User: What chemical problem does this site on the ArsR/SmtB family transcription factor from Eremococcus coleocola pose for an 85-residue minibinder?

Target: MNNLAKLLQEATPLLDVLRDEQRQAILLMILENKELNVNSITEKSELSRPPIFHHFKLMTQAEVLRFRKQGVHRFYRMNFDCIMPVMKERYESLAQLQALQETPHPE

Starting binder: MDLIELLFIMLLALKDAKDIGEEKELVKELEDAGENHPNKSVRFFAKLALFLKKNFPKDFNVKMKDPKKTYEKNLKIIEEEIKKQ

Co-folded model of the target and the binder:
Amino acid sequence: MNNLAKLLQEATPLLDVLRDEQRQAILLMILENKELNVNSITEKSELSRPPIFHHFKLMTQAEVLRFRKQGVHRFYRMNFDCIMPVMKERYESLAQLQALQETPHPE
Amino acid sequence: MDLIELLFIMLLALKDAKDIGEEKELVKELEDAGENHPNKSVRFFAKLALFLKKNFPKDFNVKMKDPKKTYEKNLKIIEEEIKKQ
């Protein structure tokens, strides 16, 4: 019980990035298009340009996004190699917490 | 609670559906939430959950007792917390 409560309270920089609605909108566009550059996201978004560059910096630093260069352009995609271990750990922790809540008391 | 936990509740519900009919019903509910839920974050997490189930099915292999009931309960809690803002 205490270990599970501590796990649920632990800050994870990658998951914290996913809490912001503006970053969620950017990530959804990338999910739907597999890969996008900043200009395409700026044209599709109602966000102003300076917040968008800041969001990409934060998401890249947290390893939610990665990019490749093609000439002077950066094409961003989801960094699932880094995302999935974090997602799996939180998923398994929540499932374990719910299993403990459903287990009858030992005699 | 935290809106990110809704993502994981959705993933648990999708993986542990008791039969193909329950799974189809849960998928339909999440598809509707992704397109039509008034809260943008719920729309995002529903779409992310469906994407992860489709593309990474082996990574979410933990059983829960009543996934549809648990999902509906947690969704109501999240919706109430959103209304407080």
């Amino acid at each position: 019980m205490n270990n599970l409560a501590k796990l649920l309270q632990e800050a994870t920089p990658l998951l914290d990035v996913l809490r912001d609605e503006q970053r969620q909108a950017i990530l959804l566009m990338i999910l739907e298009n597999k890969e996008l550059n900043v200009n395409s996201i700026t044209e599709k978004s109602e966000l102003s340009r300076p917040p968008i560059f800041h969001h990409f910096k934060l998401m890249t630093q947290a390893e939610v996004l990665r990019f490749r260069k093609q000439g002077v352009h950066r094409f961003y995609r989801m960094n699932f190699d880094c995302i999935m271990p974090v997602m799996k750990e939180r998923y398994e922790s929540l499932a374990q917490l719910q299993a403990l809540q459903e287990t009858p008391h030992p005699e | 609670m935290d809106l990110i936990e809704l993502l994981f509740i959705m993933l648990l519900a999708l993986k542990d559906a008791k039969d193909i009919g329950e799974e189809k019903e849960l998928v339909k509910e999440l598809e509707d939430a992704g397109e039509n839920h008034p809260n943008k974050s719920v729309r995002f997490f529903a779409k992310l959950a469906l994407f992860l189930k489709k593309n990474f099915p082996k990574d979410f292999n933990v059983k829960m007792k009543d996934p549809k009931k648990t999902y509906e309960k947690n969704l109501k809690i999240i919706e109430e917390e959103i209304k407080k803002q």

Advisor: The site is mostly helical and mixes nonpolar side chains, such as L28, F80, M84 and M87, with charged ones, such as R19, E32 and K88. A binder has to cover the oily surface without stranding the charges beside it. All structures and effects here are model predictions, with no experimental test behind them. Each variant is compared with the template, the best design up to that point.

User: In helix 3 of the binder, F51 rests against target L31 and F80. What does F51->I do?

Advisor: Computed binding goes up, and this variant becomes the template. I51 keeps only F80, while the binder shifts, bringing its K40 and R43 onto target L28 and its F44 onto L18. Salt bridges to target R90 and E32 are lost. The smaller side chain may let the helix settle differently.

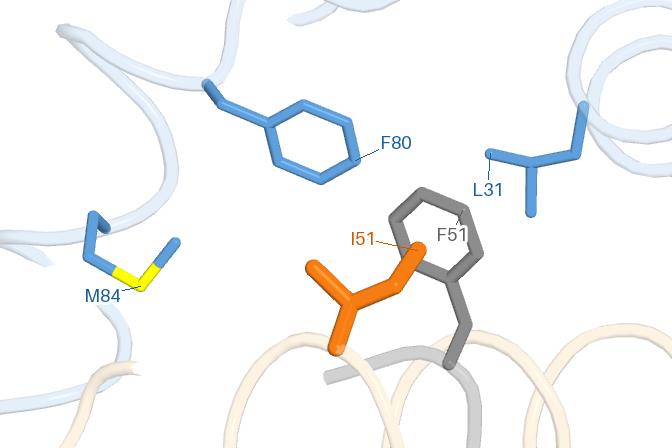
F51->I near target L31, F80 and M84, with the old side chain gray, the new one orange and target residues blue. Dashes in these pictures mark polar contacts in a single prediction; the text follows the consensus of the predictions, so the two can differ.

User: Binder D2, in a loop, forms a salt bridge with target R19. What about D2->S?

Advisor: It ranks far worse. Serine only grazes R19. Losing the charge pairing may matter in this template, where no other binder residue takes it over.

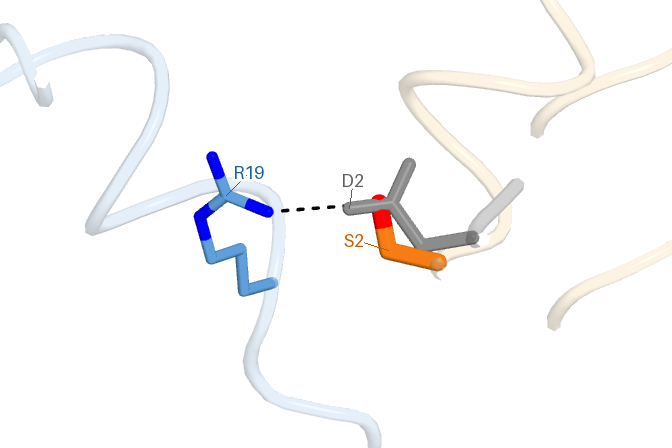
D2->S beside target R19.

User: And K47->E, in binder helix 3, where the lysine lies against target L28?

Advisor: This is predicted to be strongly deleterious. E47 still touches L28, but the pose moves, and binder K40 and R43 leave that leucine. Repulsion from nearby target E32 is a plausible cause.

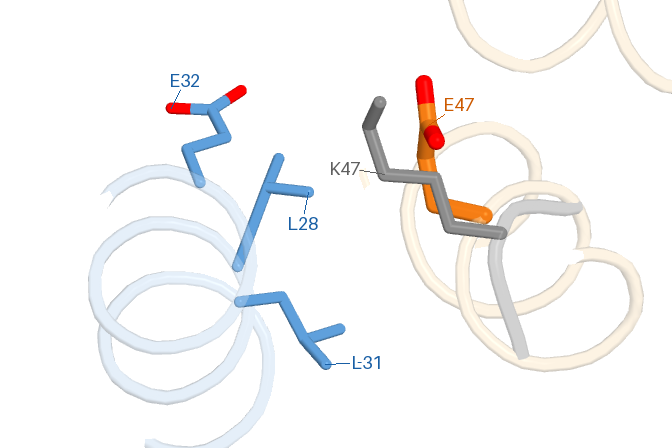
K47->E with target L28, L31 and E32.

User: Q85, at the binder's C-terminus, has no stable contact with the target. How does Q85->P fare?

Advisor: The substitution is predicted to be neutral, so the template stays. Proline makes no lasting contact either, and a chain end probably accommodates its rigidity easily.

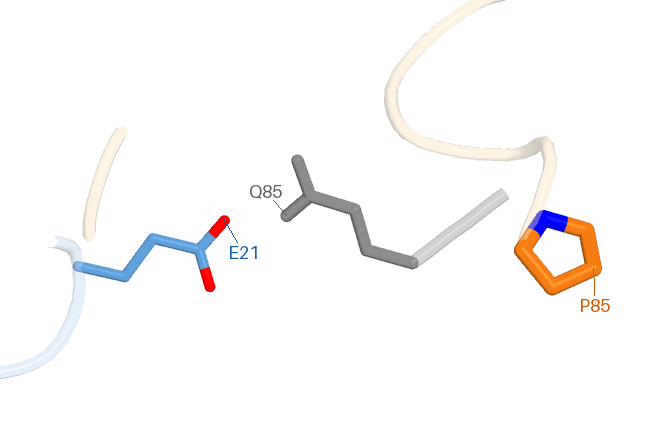
Q85->P with target E21.

User: F8, in binder helix 1, touches target M87, R90, Y91 and L94. What happens with F8->A?

Advisor: Computed binding goes down. Alanine reaches only Y91, and the binder repositions. A methyl group presumably leaves much of the ring's space unfilled.

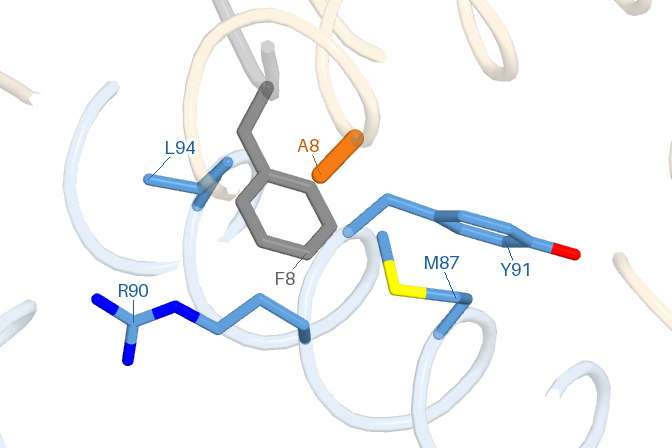
F8->A among target M87, R90, Y91 and L94.

User: In the same helix, L11 sits against target Y91. What about L11->M?

Advisor: The variant is predicted to bind more weakly. Methionine adds target M84 and M87 to Y91, but binder L52 and F56 lose M87. The longer chain may simply displace its neighbors, so reaching more residues need not help.

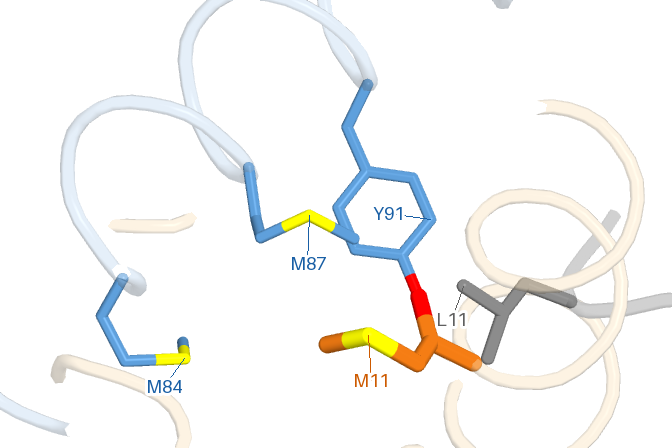
L11->M with target M84, M87 and Y91.

User: Back at binder F8, amid target M87, R90, Y91 and L94, what does F8->Y do?

Advisor: It is computed to be highly unfavorable. In a shifted pose, tyrosine keeps M87 and R90 and gains target L15, but gives up Y91 and L94. Taken with the alanine result, this suggests a space that suits a large nonpolar ring and accommodates a hydroxyl poorly.

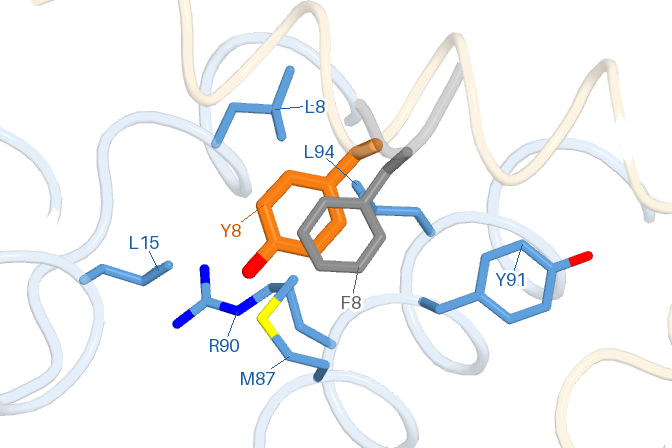
F8->Y with target L8, L15, M87, R90, Y91 and L94.

User: Binder K15, also in helix 1, just brushes target Y91. How does K15->L compare?

Advisor: It ranks worse. Leucine makes only a glancing contact with target M87, and the binder moves so that its F8 and L11 both lose Y91. That disruption may be the cost, though the contacts do not explain what triggers it.

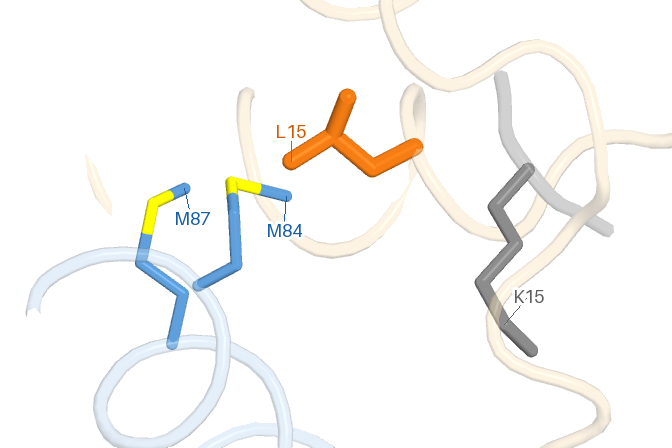
K15->L near target M84 and M87, with the old binder laid onto the new pose.

User: F44, in binder helix 3, contacts target L18, Q24, L27, L28 and L31. What about F44->M?

Advisor: Computed binding falls sharply. The variant has no reliably predicted pose, so its contacts cannot be described. A flexible methionine probably cannot replace a broad, rigid ring in this leucine-rich patch.

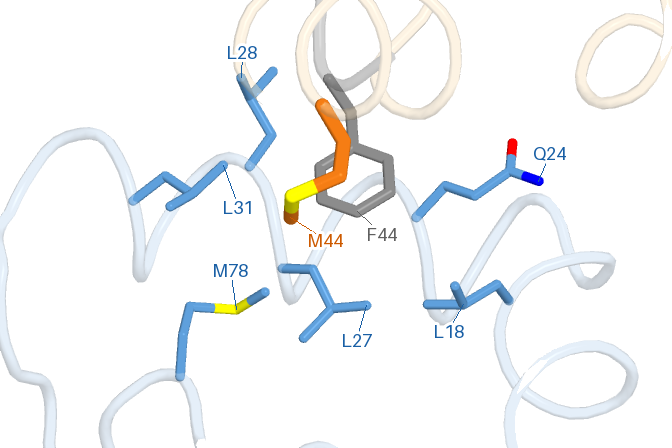
F44->M laid onto the template's pose, with target L18, Q24, L27, L28, L31 and M78.

User: L12, in binder helix 1, lies against target Y91, L94 and A95. What does L12->Y give?

Advisor: The substitution is predicted to be deleterious. Tyrosine hydrogen-bonds to the backbone of Y91 and A95 but loses L94. The pose changes, and binder F56 and F60 lose contacts along that target helix. The extra bulk may cost more than the hydrogen bonds return.

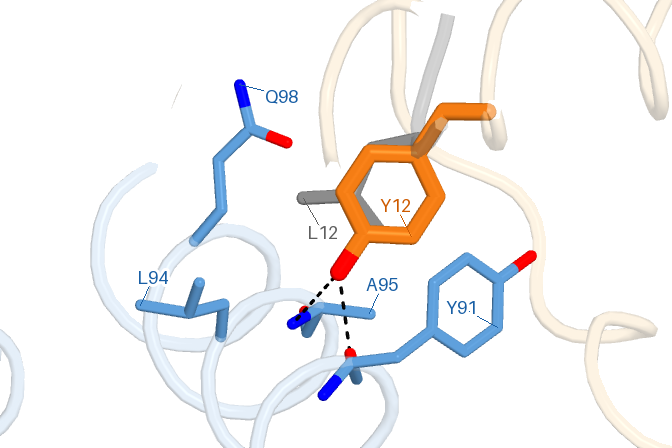
L12->Y with target Y91, L94, A95 and Q98.

User: In binder helix 3, L52 touches target M84 and M87. And L52->F?

Advisor: This variant is predicted to bind more tightly and is the new template, carrying I51 and F52. The ring keeps both methionines and extends to target K88 and Y91, while binder F56 gives up M87 and Y91. Phenylalanine likely fills this space more fully, and methionines pack well against aromatic rings.

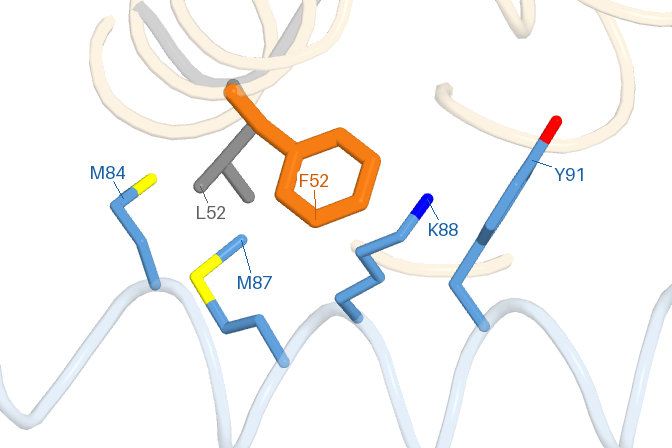
L52->F with target M84, M87, K88 and Y91.

User: L7, in binder helix 1, now rests on target M87. What happens with L7->N?

Advisor: The variant ranks much worse. Asparagine makes no persistent target contact, and binder D59 loses its salt bridge to target K88. A polar amide is probably a poor partner for methionine, and it may also destabilize the helix.

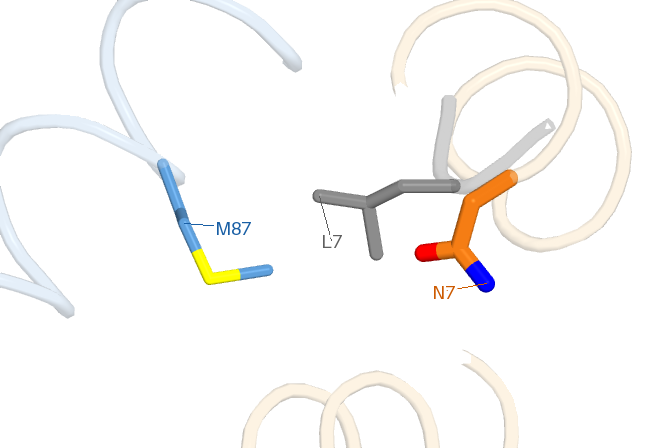
L7->N beside target M87.

User: D59, in a binder loop, pairs with target K88, touches Y91 and sits near the like-charged E92. What about D59->Y?

Advisor: Computed binding is essentially unchanged, and the substitution is not kept. Tyrosine lies against all three and hydrogen-bonds to E92. Added packing and relief of repulsion may offset the lost salt bridge.

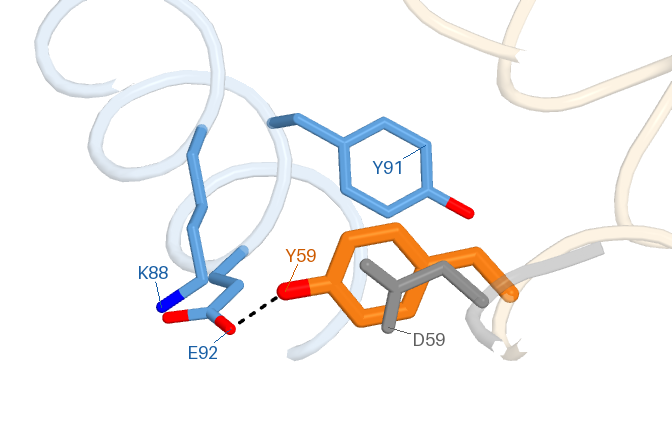
D59->Y with target K88, Y91 and E92.

User: I78, in binder helix 4, makes no regular contact with the target. How does I78->F do?

Advisor: It ranks about the same, leaving the template as it is. The ring also stays clear of the target, which likely explains the indifference.

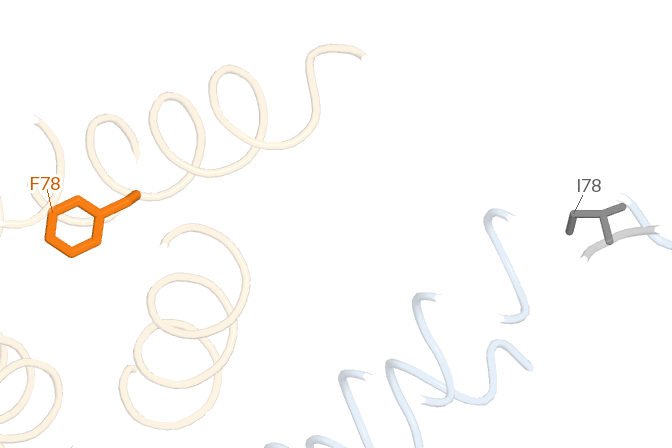
I78->F, with the old binder laid onto the new pose and no target residue close enough to draw.

User: Binder D2 still packs against target R19 and forms its salt bridge. What does D2->G do?

Advisor: It is predicted to be neutral and is not adopted. Glycine has no stable contact, but binder E5 now pairs with R19. That compensation could explain the contrast with serine, although the templates also differ. Aspartate itself is evidently not indispensable in these predictions.

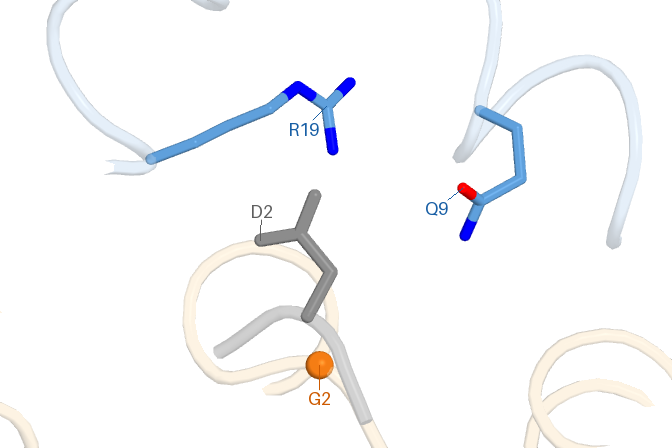
D2->G with target Q9 and R19.

User: What about L12->S, at the binder leucine touching target Y91, L94 and A95?

Advisor: Computed binding holds about level, so the template keeps leucine. Serine only skims target Y91 and Q98. The leucine's packing seems to contribute little, consistent with tyrosine's problem being excess bulk.

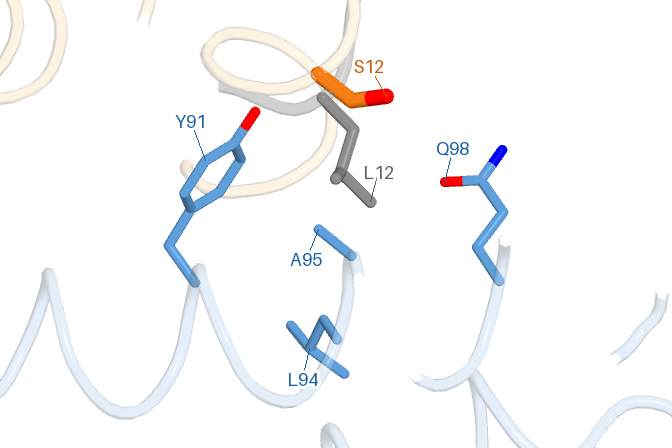
L12->S with target Y91, L94, A95 and Q98.

User: Binder F52 lies among target M84, M87, K88 and Y91. How does F52->Y fare?

Advisor: The variant is predicted to bind far more weakly, and no dependable pose emerges. The site accepts leucine and prefers phenylalanine, so the hydroxyl probably clashes or is buried without a partner.

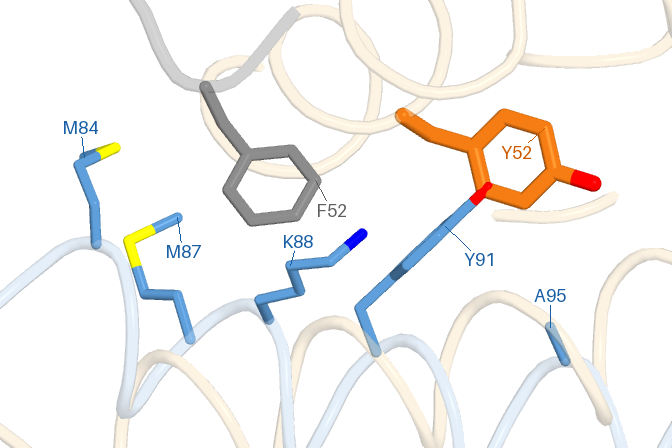
F52->Y laid onto the template's pose, with target M84, M87, K88, Y91 and A95.

User: D16, in binder helix 1, sits near another negative charge, target E102. What does D16->L do?

Advisor: It is computed to be favorable, and this variant becomes the template. Leucine scarcely reaches target Q98, so removing the repulsion is a likelier explanation than its own packing. Binder F56, P57 and F60 gain contacts with target Y91, K88 and E92, respectively, while binder I51 and N55 lose M84.

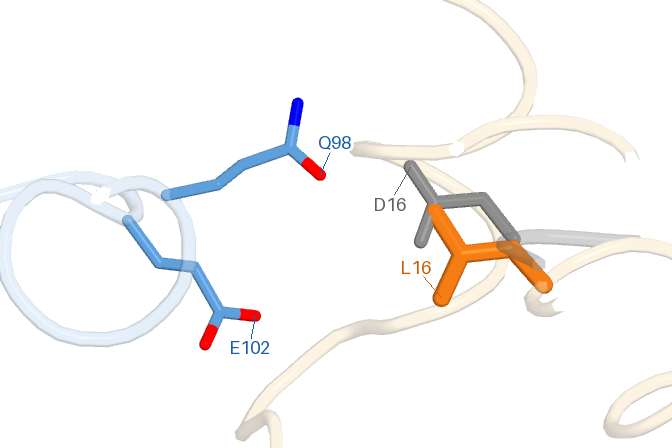
D16->L with target Q98 and E102.

User: Which design is best overall?

Advisor: The one combining F51->I, L52->F and D16->L. It ranks far better than the start, and its interface is predicted with confidence.

Final binder: MDLIELLFIMLLALKLAKDIGEEKELVKELEDAGENHPNKSVRFFAKLALIFKKNFPKDFNVKMKDPKKTYEKNLKIIEEEIKKQ

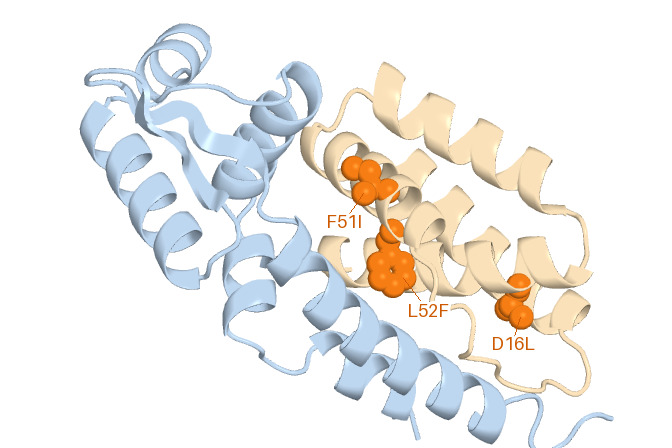
The final complex, with the target pale blue, the binder pale orange and the side chains that differ from the start as orange spheres.

User: What does this target want from a binder?

Advisor: The predictions favor phenylalanine at three binder positions: F44 in the patch around target L18, L27, L28 and L31, F8 against M87, R90, Y91 and L94, and F52 against M84, M87, K88 and Y91. Around these, they favor leucine at binder positions 7 and 11 and isoleucine at 51, next to target F80.

At the edges, they favor keeping binder K15 and K47, replacing the acid at 16 with an uncharged leucine, and apparently giving target R19 an acidic partner from binder position 2 or 5. Binder positions 59, 78 and 85 tolerate the substitutions tried, and 12 tolerates a smaller side chain.

The predictions disfavor a ring hydroxyl at binder position 8 or 52, giving up the ring at 8 or 44, a polar amide at 7, a longer or bulkier side chain at 11 or 12, and negative charge near target E32 or E102.